# Fitting a Minibinder to a DUF3850 Domain

This site posed a problem in mixed chemistry. It offered a helix bearing leucines and a phenylalanine, strands carrying valines and a tryptophan, and loops crowded with both positive and negative charges. A binder had to cover the greasy surfaces while giving the neighboring polar groups something in exchange for the water they would lose.

Our target was a DUF3850 domain-containing protein from Photobacterium, and our binder was a helical miniprotein of 65 residues. Every structure and outcome here came from computation, not from measurement.

The target sequence, possibly one domain of the protein, was: MDTLLTQLERRFIYLRYTGACNVMTDNKKETDVWHVVKTKYEFFNAVISGDKRFEIRKDDRDYRVGDFLSQNELSCDGLITGRSVVHQIIYKLEATAETNSYGLLSGFCILGLSDEITRNFK

The starting binder was: GREKKEAIVARLNPNGTSEENKDILLELMNSSSKITDRQKKSIYRAIEEGFHAVSILEMILFFMQ

A model of the two together, with the target as the first chain:
């Protein structure tokens, strides 16, 4: 029976081995951050289906292109379910006078996300 | 190395919150010289916000790679 540490670390190795996660191994930088955020179940369903590849968030976490975003599901009661999915931030639209004219409020950003890197559904 | 990480992770309650497991998660974080100050700030913030403990464990382990 594999330990929790082994199970989690094997997931990173598996993704690298299949080539699906060149982004995690080849493009990972020591300064890159793995952000964790809470995502309501309806939006979470759209993320795991592949339909939703963006996030609108308060720009309060120093999000940068190259960082990783772990989206953690909330139930309809607002409780963490334990399900999560990870993408890489590949684009960031910042609030500026120009993007304000498109409806992006000051203090917010839109994050463009890569293909799914990994998931943890228990 | 690996034996130390296993001993720390073995004490974690994997069904608990990151707040319940705070001391263990921080001990794991502080056992590594590879985690930058920017990454540490994100870990502290995430623990304070409250997530599933395994989600923060994944975060820390990723930074240690």
């Amino acid at each position: 029976m594999d330990t929790l540490l082994t199970q989690l670390e094997r997931r990173f190795i598996y993704l690298r081995y299949t080539g699906a996660c060149n982004v995690m191994t080849d493009n990972k930088k020591e300064t890159d951050v793995w952000h964790v955020v809470k995502t309501k179940y309806e939006f979470f369903n759209a993320v795991i289906s592949g339909d939703k590849r963006f996030e609108i968030r308060k720009d309060d976490r120093d999000y940068r292109v190259g960082d990783f975003l772990s989206q953690n599901e909330l139930s309809c009661d607002g409780l963490i379910t334990g399900r999560s999915v990870v993408h890489q931030i590949i684009y960031k639209l910042e609030a500026t006078a120009e993007t304000n004219s498109y409806g992006l409020l000051s203090g917010f950003c839109i994050l463009g996300l890569s293909d799914e890197i990994t998931r943890n559904f228990k | 190395g690996r034996e130390k990480k296993e001993a720390i992770v073995a004490r974690l309650n994997p069904n608990g919150t990151s707040e319940e497991n705070k001391d263990i998660l921080l001990e794991l974080m502080n056992s590594s010289s590879k985690i930058t100050d920017r990454q540490k700030k994100s870990i502290y913030r995430a623990i304070e916000e409250g997530f599933h403990a395994v989600s923060i464990l994944e975060m820390i382990l990723f930074f240690m790679q």

Substitutions were always made in the binder, and each new design was built from, and compared with, the best design so far.

## The loop before the fourth helix

We begin with histidine 52 to aspartate, which the modeled complex suggested would loosen binding relative to the starting design. His52 had rested against target Gly82, whereas the aspartate formed a salt bridge with target Lys122. Nearby, binder Gly50 and Ser55 lost their hydrogen bonds to target Lys38 and Asn72. The new ion pair may not have repaid those losses.

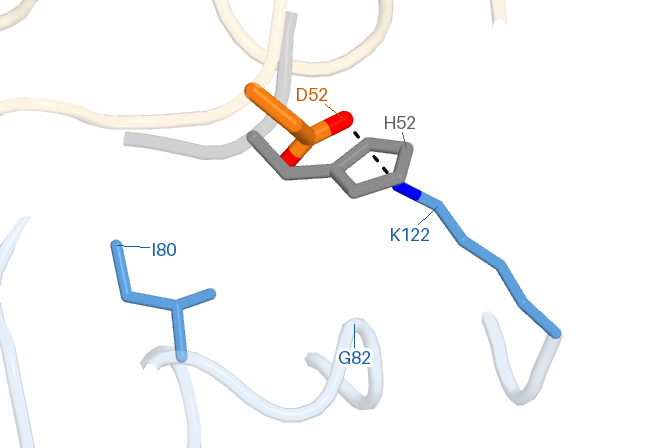
Histidine 52 to aspartate, with the old side chain in gray, the new one in orange, and target Ile80, Gly82 and Lys122 in blue. In every panel, a dashed line is a polar contact in that particular model; some don't hold up in repeat predictions, and the text doesn't count them.

Next door, the phenylalanine 51 to alanine variant fell far short of the starting design in predicted binding. The ring had lain across target Val36, Val37, Lys38 and Asn72, and alanine reached only Val36. A methyl group covers much less surface than a benzyl group, so the likely cost was lost packing over the target's strands.

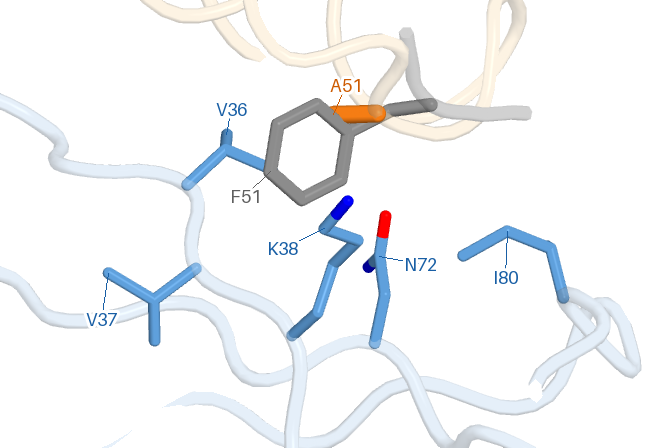
Phenylalanine 51 to alanine, beside target Val36, Val37, Lys38, Asn72 and Ile80.

## The fourth helix and its neighbors

Now consider phenylalanine 51 to methionine, glutamate 58 to serine and leucine 61 to methionine together: predicted affinity weakened greatly. Besides the strand contacts of Phe51, this put at stake the salt bridge from Glu58 to target Arg11 and the fit of Leu61 against target Leu5 and Leu8. The variant could not be placed reliably on the target, so we cannot say which change mattered most.

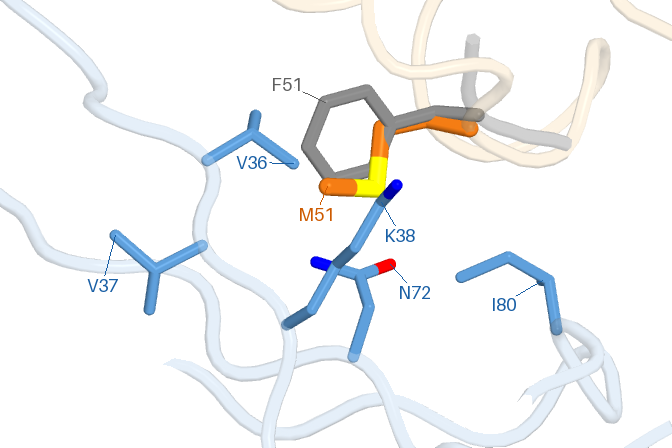
Phenylalanine 51 to methionine, near target Val36, Val37, Lys38, Asn72 and Ile80.

With leucine 57 to methionine, the model pointed to looser binding than in the starting design. Both side chains touched target Leu4 and Leu8, but in the binder's first helix, Glu6 lost target Thr3 and Val9 lost target Leu4. Perhaps branched leucine seated the neighboring helices better than the longer, more flexible methionine did.

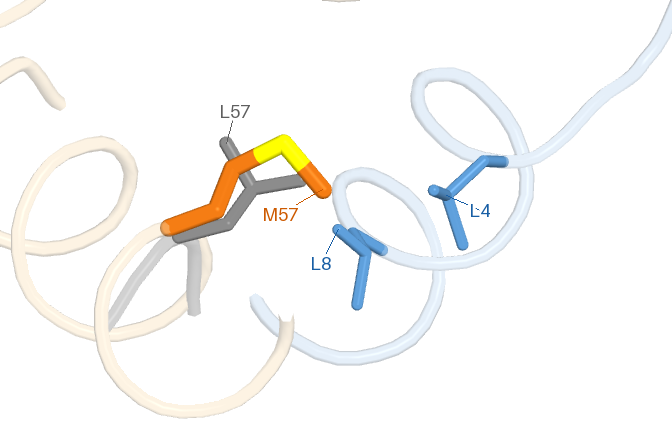
Leucine 57 to methionine, with target Leu4 and Leu8.

The phenylalanine 63 to methionine variant outperformed the starting design in predicted binding and became the best design so far. Methionine met the same target residues as the ring, Val33 and Trp34, while binder Gly50 lost its backbone hydrogen bond to target Lys38. Those contacts did not explain the gain, although a flexible chain might have followed this surface more comfortably.

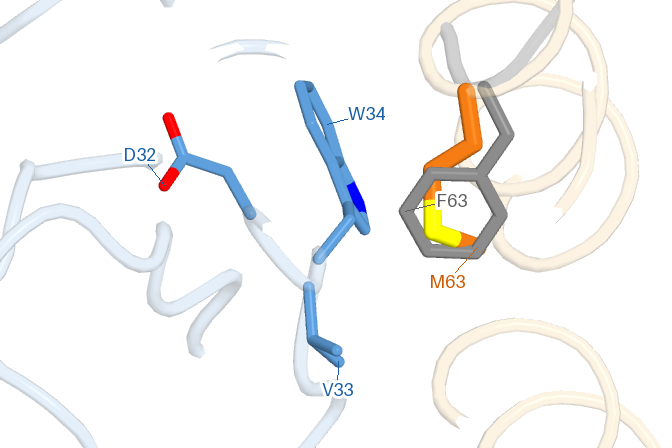
Phenylalanine 63 to methionine, beside target Asp32, Val33 and Trp34.

## The charged rim and the strand surface

With Met63 carried forward, take arginine 45 to glutamate: predicted affinity stayed about where it was. Arg45 had leaned against target Arg61 despite their like charges, and glutamate only grazed that residue. Relief from repulsion may have been offset by lost contact, with no salt bridge to tip the balance. The arginine stayed.

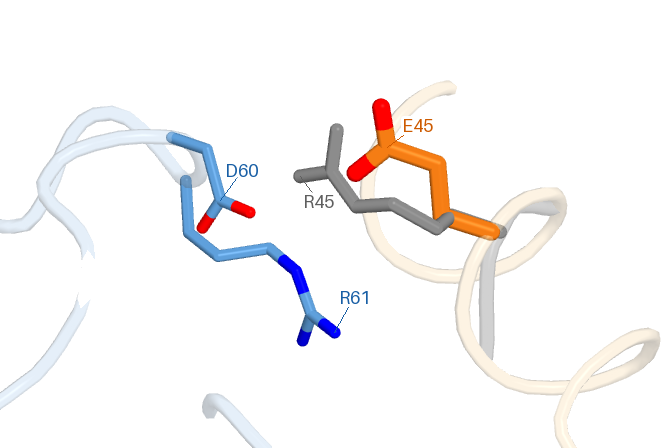
Arginine 45 to glutamate, near target Asp60 and Arg61.

Histidine 52 to aspartate then returned in the Met63 background, where modeling suggested essentially no change in binding. Here histidine had touched target Gly82 and hydrogen-bonded to target Lys122, while aspartate found no lasting partner. New packing by binder Phe51 and Glu58 may have balanced the losses. The substitution was not kept, and its cost seemed to depend on its surroundings.

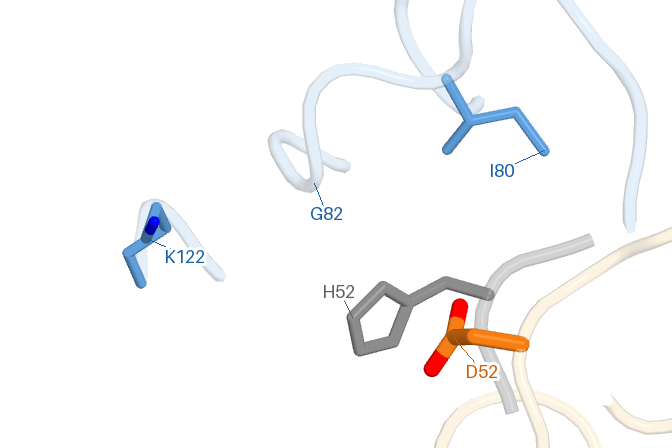
Histidine 52 to aspartate, alongside target Ile80, Gly82 and Lys122.

A design combining arginine 38 to histidine, phenylalanine 51 to tryptophan and leucine 61 to histidine badly underperformed the best design so far in predicted binding. No dependable arrangement of the complex emerged. Arg38 had formed salt bridges with target Asp62 and Asp67, which a shorter, mostly neutral histidine would struggle to reproduce. But the bulkier ring at 51, or a polar group at 61 facing the target's leucines, could also have been responsible.

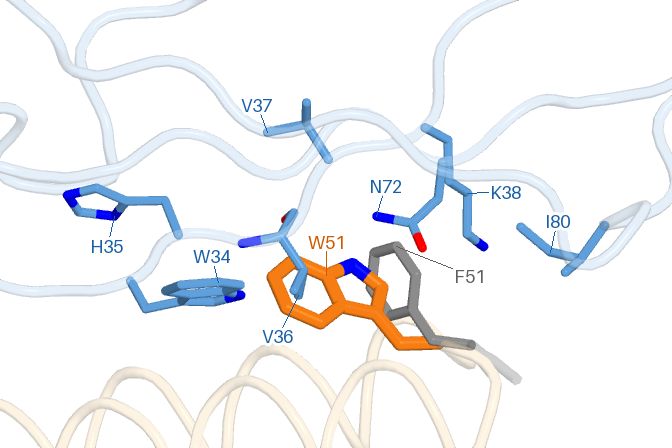
Phenylalanine 51 to tryptophan, with the variant overlaid on the earlier design's pose, near target Trp34 through Lys38, Asn72 and Ile80.

As for lysine 5 to valine, arginine 45 to tyrosine and methionine 63 to phenylalanine, the combination sharply reduced predicted affinity. Position 5 traded a salt bridge with target Glu9 for contact with target Leu5. Tyr45 touched target Val36 and hydrogen-bonded to target Arg61, while binder Glu49 switched its salt bridge from that arginine to target Lys38. Restoring Phe63 undid an earlier gain and plausibly contributed, though the three effects could not be separated.

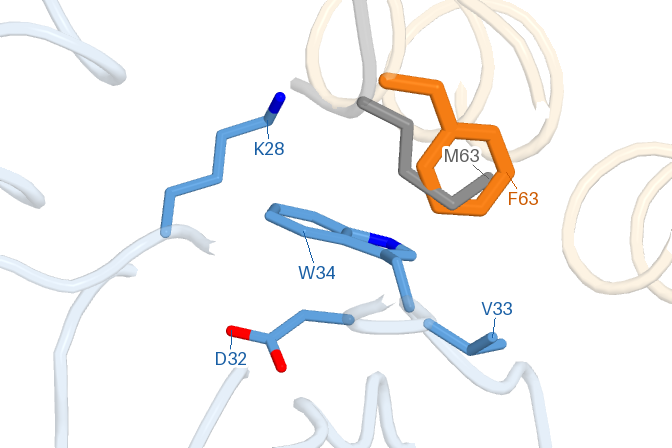
Methionine 63 to phenylalanine, with target Lys28, Asp32, Val33 and Trp34.

The model of glutamine 39 to leucine indicated much looser binding. Glutamine had hydrogen-bonded to the backbone of target Asp32, whereas leucine simply rested on target Val33, which binder Met63 no longer reached. A hydrocarbon side chain cannot satisfy a polar backbone group, and new hydrogen bonds elsewhere apparently did not compensate.

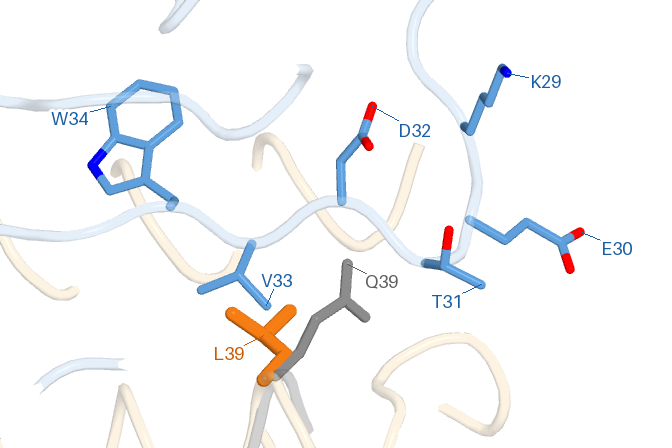
Glutamine 39 to leucine, along the target stretch from Lys29 to Trp34.

## Along the target helix

The lysine 5 to methionine variant roughly matched the best design so far in predicted binding and was not retained. The salt bridge to target Glu9 gave way to nonpolar contact with target Leu5. That looked like an even trade, perhaps because ion pairs within reach of water often contribute little.

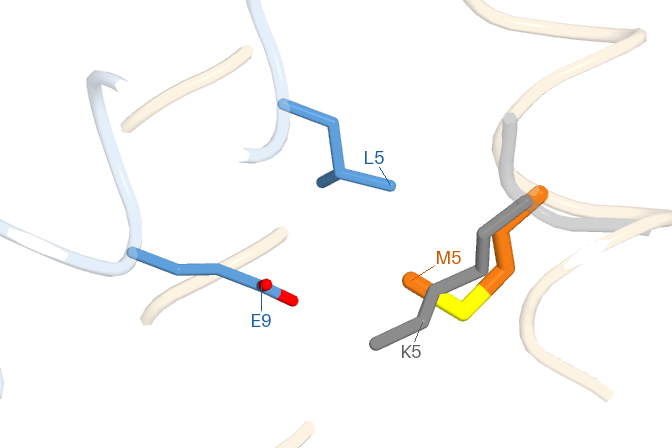
Lysine 5 to methionine, beside target Leu5 and Glu9.

Consider next glutamine 39 to arginine, leucine 57 to histidine and phenylalanine 62 to tyrosine: computed affinity dropped steeply. The binder's placement was uncertain, leaving only the old contacts to reason from. Leu57 had faced target Leu4 and Leu8, and Phe62 had nestled among target Phe12, Met24, Trp34 and Phe68. Adding polar groups to such oily surroundings could have been costly, as could replacing the backbone-binding Gln39.

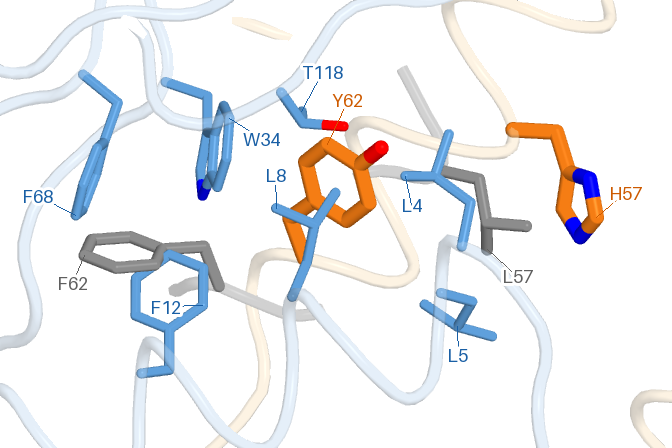
Phenylalanine 62 to tyrosine and leucine 57 to histidine, with target residues including Leu4, Leu8, Phe12, Trp34 and Phe68.

## Around the target strand from Trp34 to Lys38

For glutamate 49 to tyrosine, the modeled complex suggested a looser hold on the target. The binder's backbone hydrogen bond to target Lys38 survived, but the salt bridge to target Arg61 disappeared. With two basic target residues nearby, a carboxylate probably suited this position better than a neutral ring.

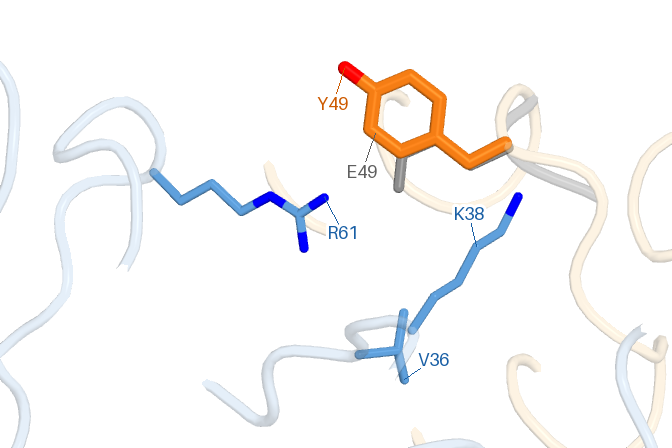
Glutamate 49 to tyrosine, near target Val36, Lys38 and Arg61.

The methionine 59 to alanine variant surpassed the best design so far in predicted binding, so Ala59 joined Met63. Methionine had contacted target Trp34 and Val36. Alanine kept only the tryptophan, while binder Phe51 gained contact with target Ile80. Methionine may have fitted awkwardly here, its removal letting the neighbors settle, although the contacts alone did not establish that.

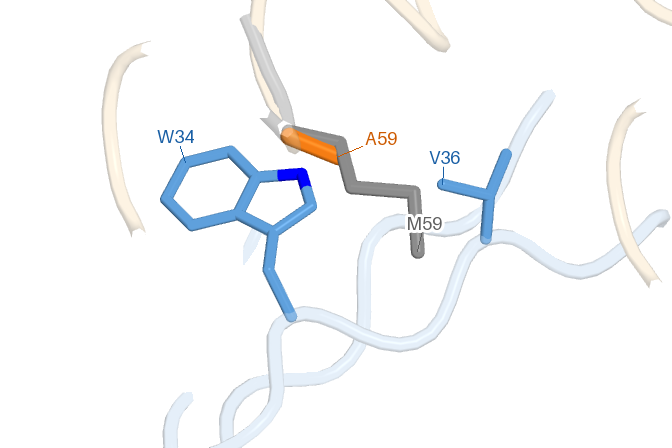
Methionine 59 to alanine, with target Trp34 and Val36.

Now take valine 9 to leucine, arginine 45 to glutamate and alanine 59 to glutamine: predicted affinity improved, and all three were carried forward. Gln59 regained target Val36 and added a hydrogen bond to the backbone of target Trp34. Leu9 kept target Leu5 but lost Leu4. Glu45 lay against target Arg61, and binder Glu49 moved its salt bridge to target Lys38. The glutamine's hydrogen bond was an appealing explanation, especially as Glu45 alone had made little difference earlier, but no design isolated it.

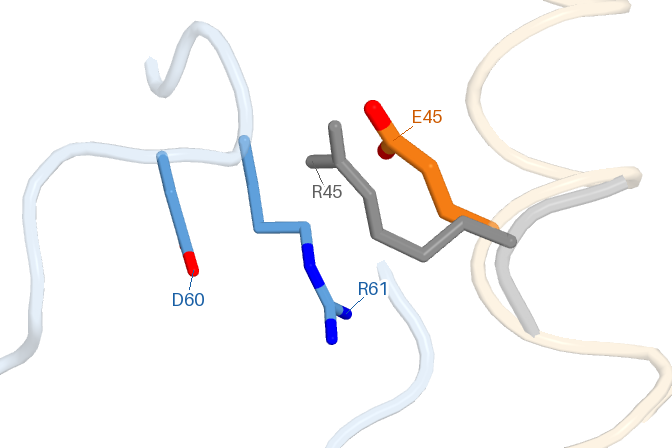
Arginine 45 to glutamate, beside target Asp60 and Arg61.

## Across the third and fourth helices

With arginine 38 to lysine, glutamate 58 to glutamine and glutamine 65 to lysine, modeling suggested looser binding than in the best design so far. Arg38 had engaged target Asp62 and Asp67 as well as the backbone of target Thr31, whereas lysine scarcely reached Asp62. Gln58 touched target Leu8 and Trp34 but lacked the salt bridge to Arg11. Lys65 stayed on target Phe12 but lost a backbone hydrogen bond to target Lys28. Any of these polar losses could have contributed.

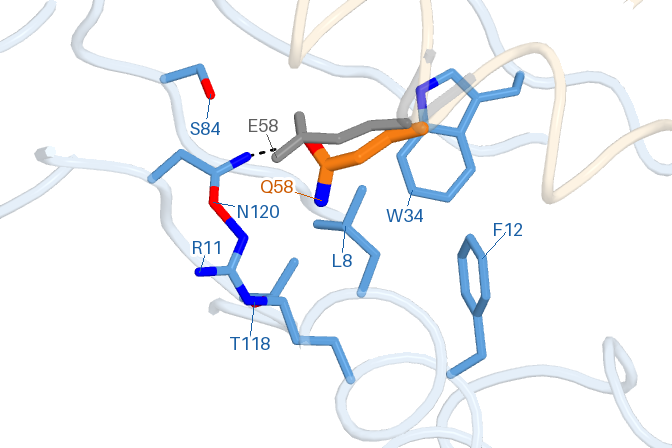
Glutamate 58 to glutamine, among target residues including Leu8, Arg11, Phe12 and Trp34.

The design carrying glutamate 6 to proline, serine 42 to aspartate and glutamate 58 to alanine trailed far behind in predicted binding. It gave no trustworthy bound structure, so the reasons remained conjecture. Proline could have distorted the first helix, where Glu6 had hydrogen-bonded to target Thr3. Aspartate put a charge where serine had lightly brushed target Val33 and Trp34, and alanine removed the partner of target Arg11.

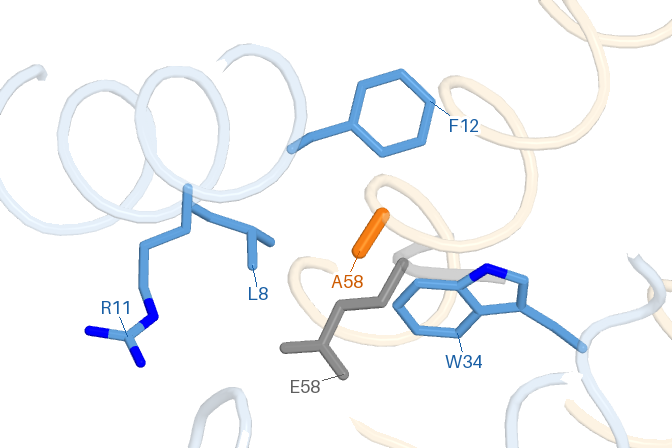
Glutamate 58 to alanine, near target Leu8, Arg11, Phe12 and Trp34.

Look again at glutamine 39 to leucine, now in the Gln59 background: expected affinity weakened greatly. Gln39 had hydrogen-bonded to the backbones of target Glu30 and Asp32 while touching Thr31 and Val33. Leucine retained only Val33. A large penalty in two backgrounds supported the inference that this target loop needed a hydrogen-bonding partner.

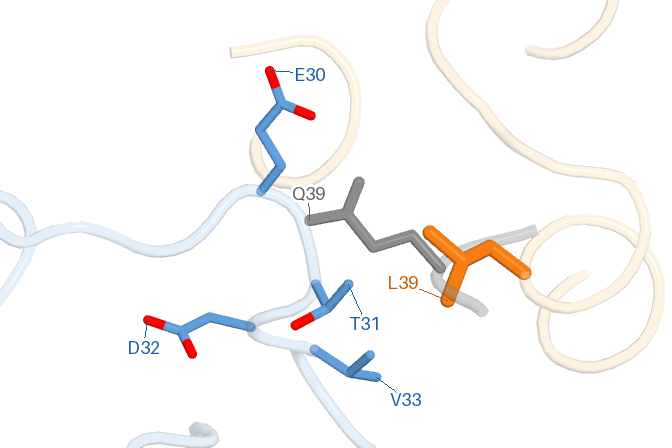
Glutamine 39 to leucine, with target Glu30, Thr31, Asp32 and Val33.

For phenylalanine 51 to glutamine, the modeled complex pointed to far looser binding. Glutamine made a hydrogen bond to the backbone of target Val36 and still touched target Lys38, but gave up the target's Val37, Asn72 and Ile80. Together with the alanine result, this suggested that the ring's broad coverage was worth more here than an added hydrogen bond.

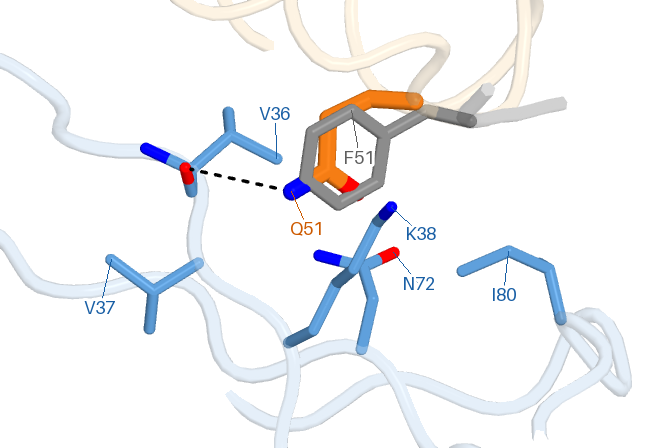
Phenylalanine 51 to glutamine, beside target Val36, Val37, Lys38, Asn72 and Ile80.

## The whole interface

The best design overall differed from the start by valine 9 to leucine, arginine 45 to glutamate, methionine 59 to glutamine and phenylalanine 63 to methionine. It was predicted to bind far better than the starting design, with a confidently modeled interface.

Its sequence was: GREKKEAILARLNPNGTSEENKDILLELMNSSSKITDRQKKSIYEAIEEGFHAVSILEQILFMMQ

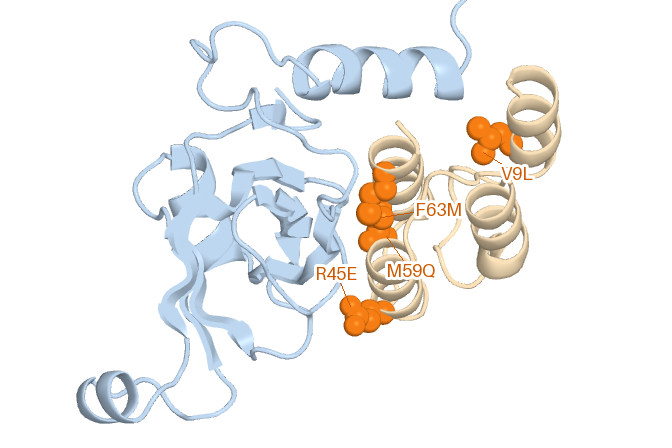
The whole final complex, with the target in pale blue, the binder in pale orange, and the side chains that differ from the start as orange spheres.

So what did this target want from a binder? The predictions most clearly favored phenylalanine at binder position 51, spread across the target's strands, and glutamine at 39, hydrogen-bonded to the backbone of a target loop. Single substitutions also favored leucine over methionine at 57, glutamate over tyrosine at 49, and methionine over phenylalanine at 63. At 59, alanine was preferred to methionine, and a glutamine reaching the backbone of target Trp34 belonged to the best combination.

Less directly, since they changed only in groups, the predictions supported keeping binder Arg38 against the target's aspartates, binder Glu58 beside target Arg11, and binder Leu61 and Phe62 on the nonpolar surface. Binder positions 5 and 45 each tolerated a change of chemistry, while the tolerance of 52 depended on the background.

Above all, the predictions argued against making position 51 small or polar, or making position 39 hydrophobic. They favored a binder that laid nonpolar side chains over the target's helix and strands and offered hydrogen bonds to the backbone beside them.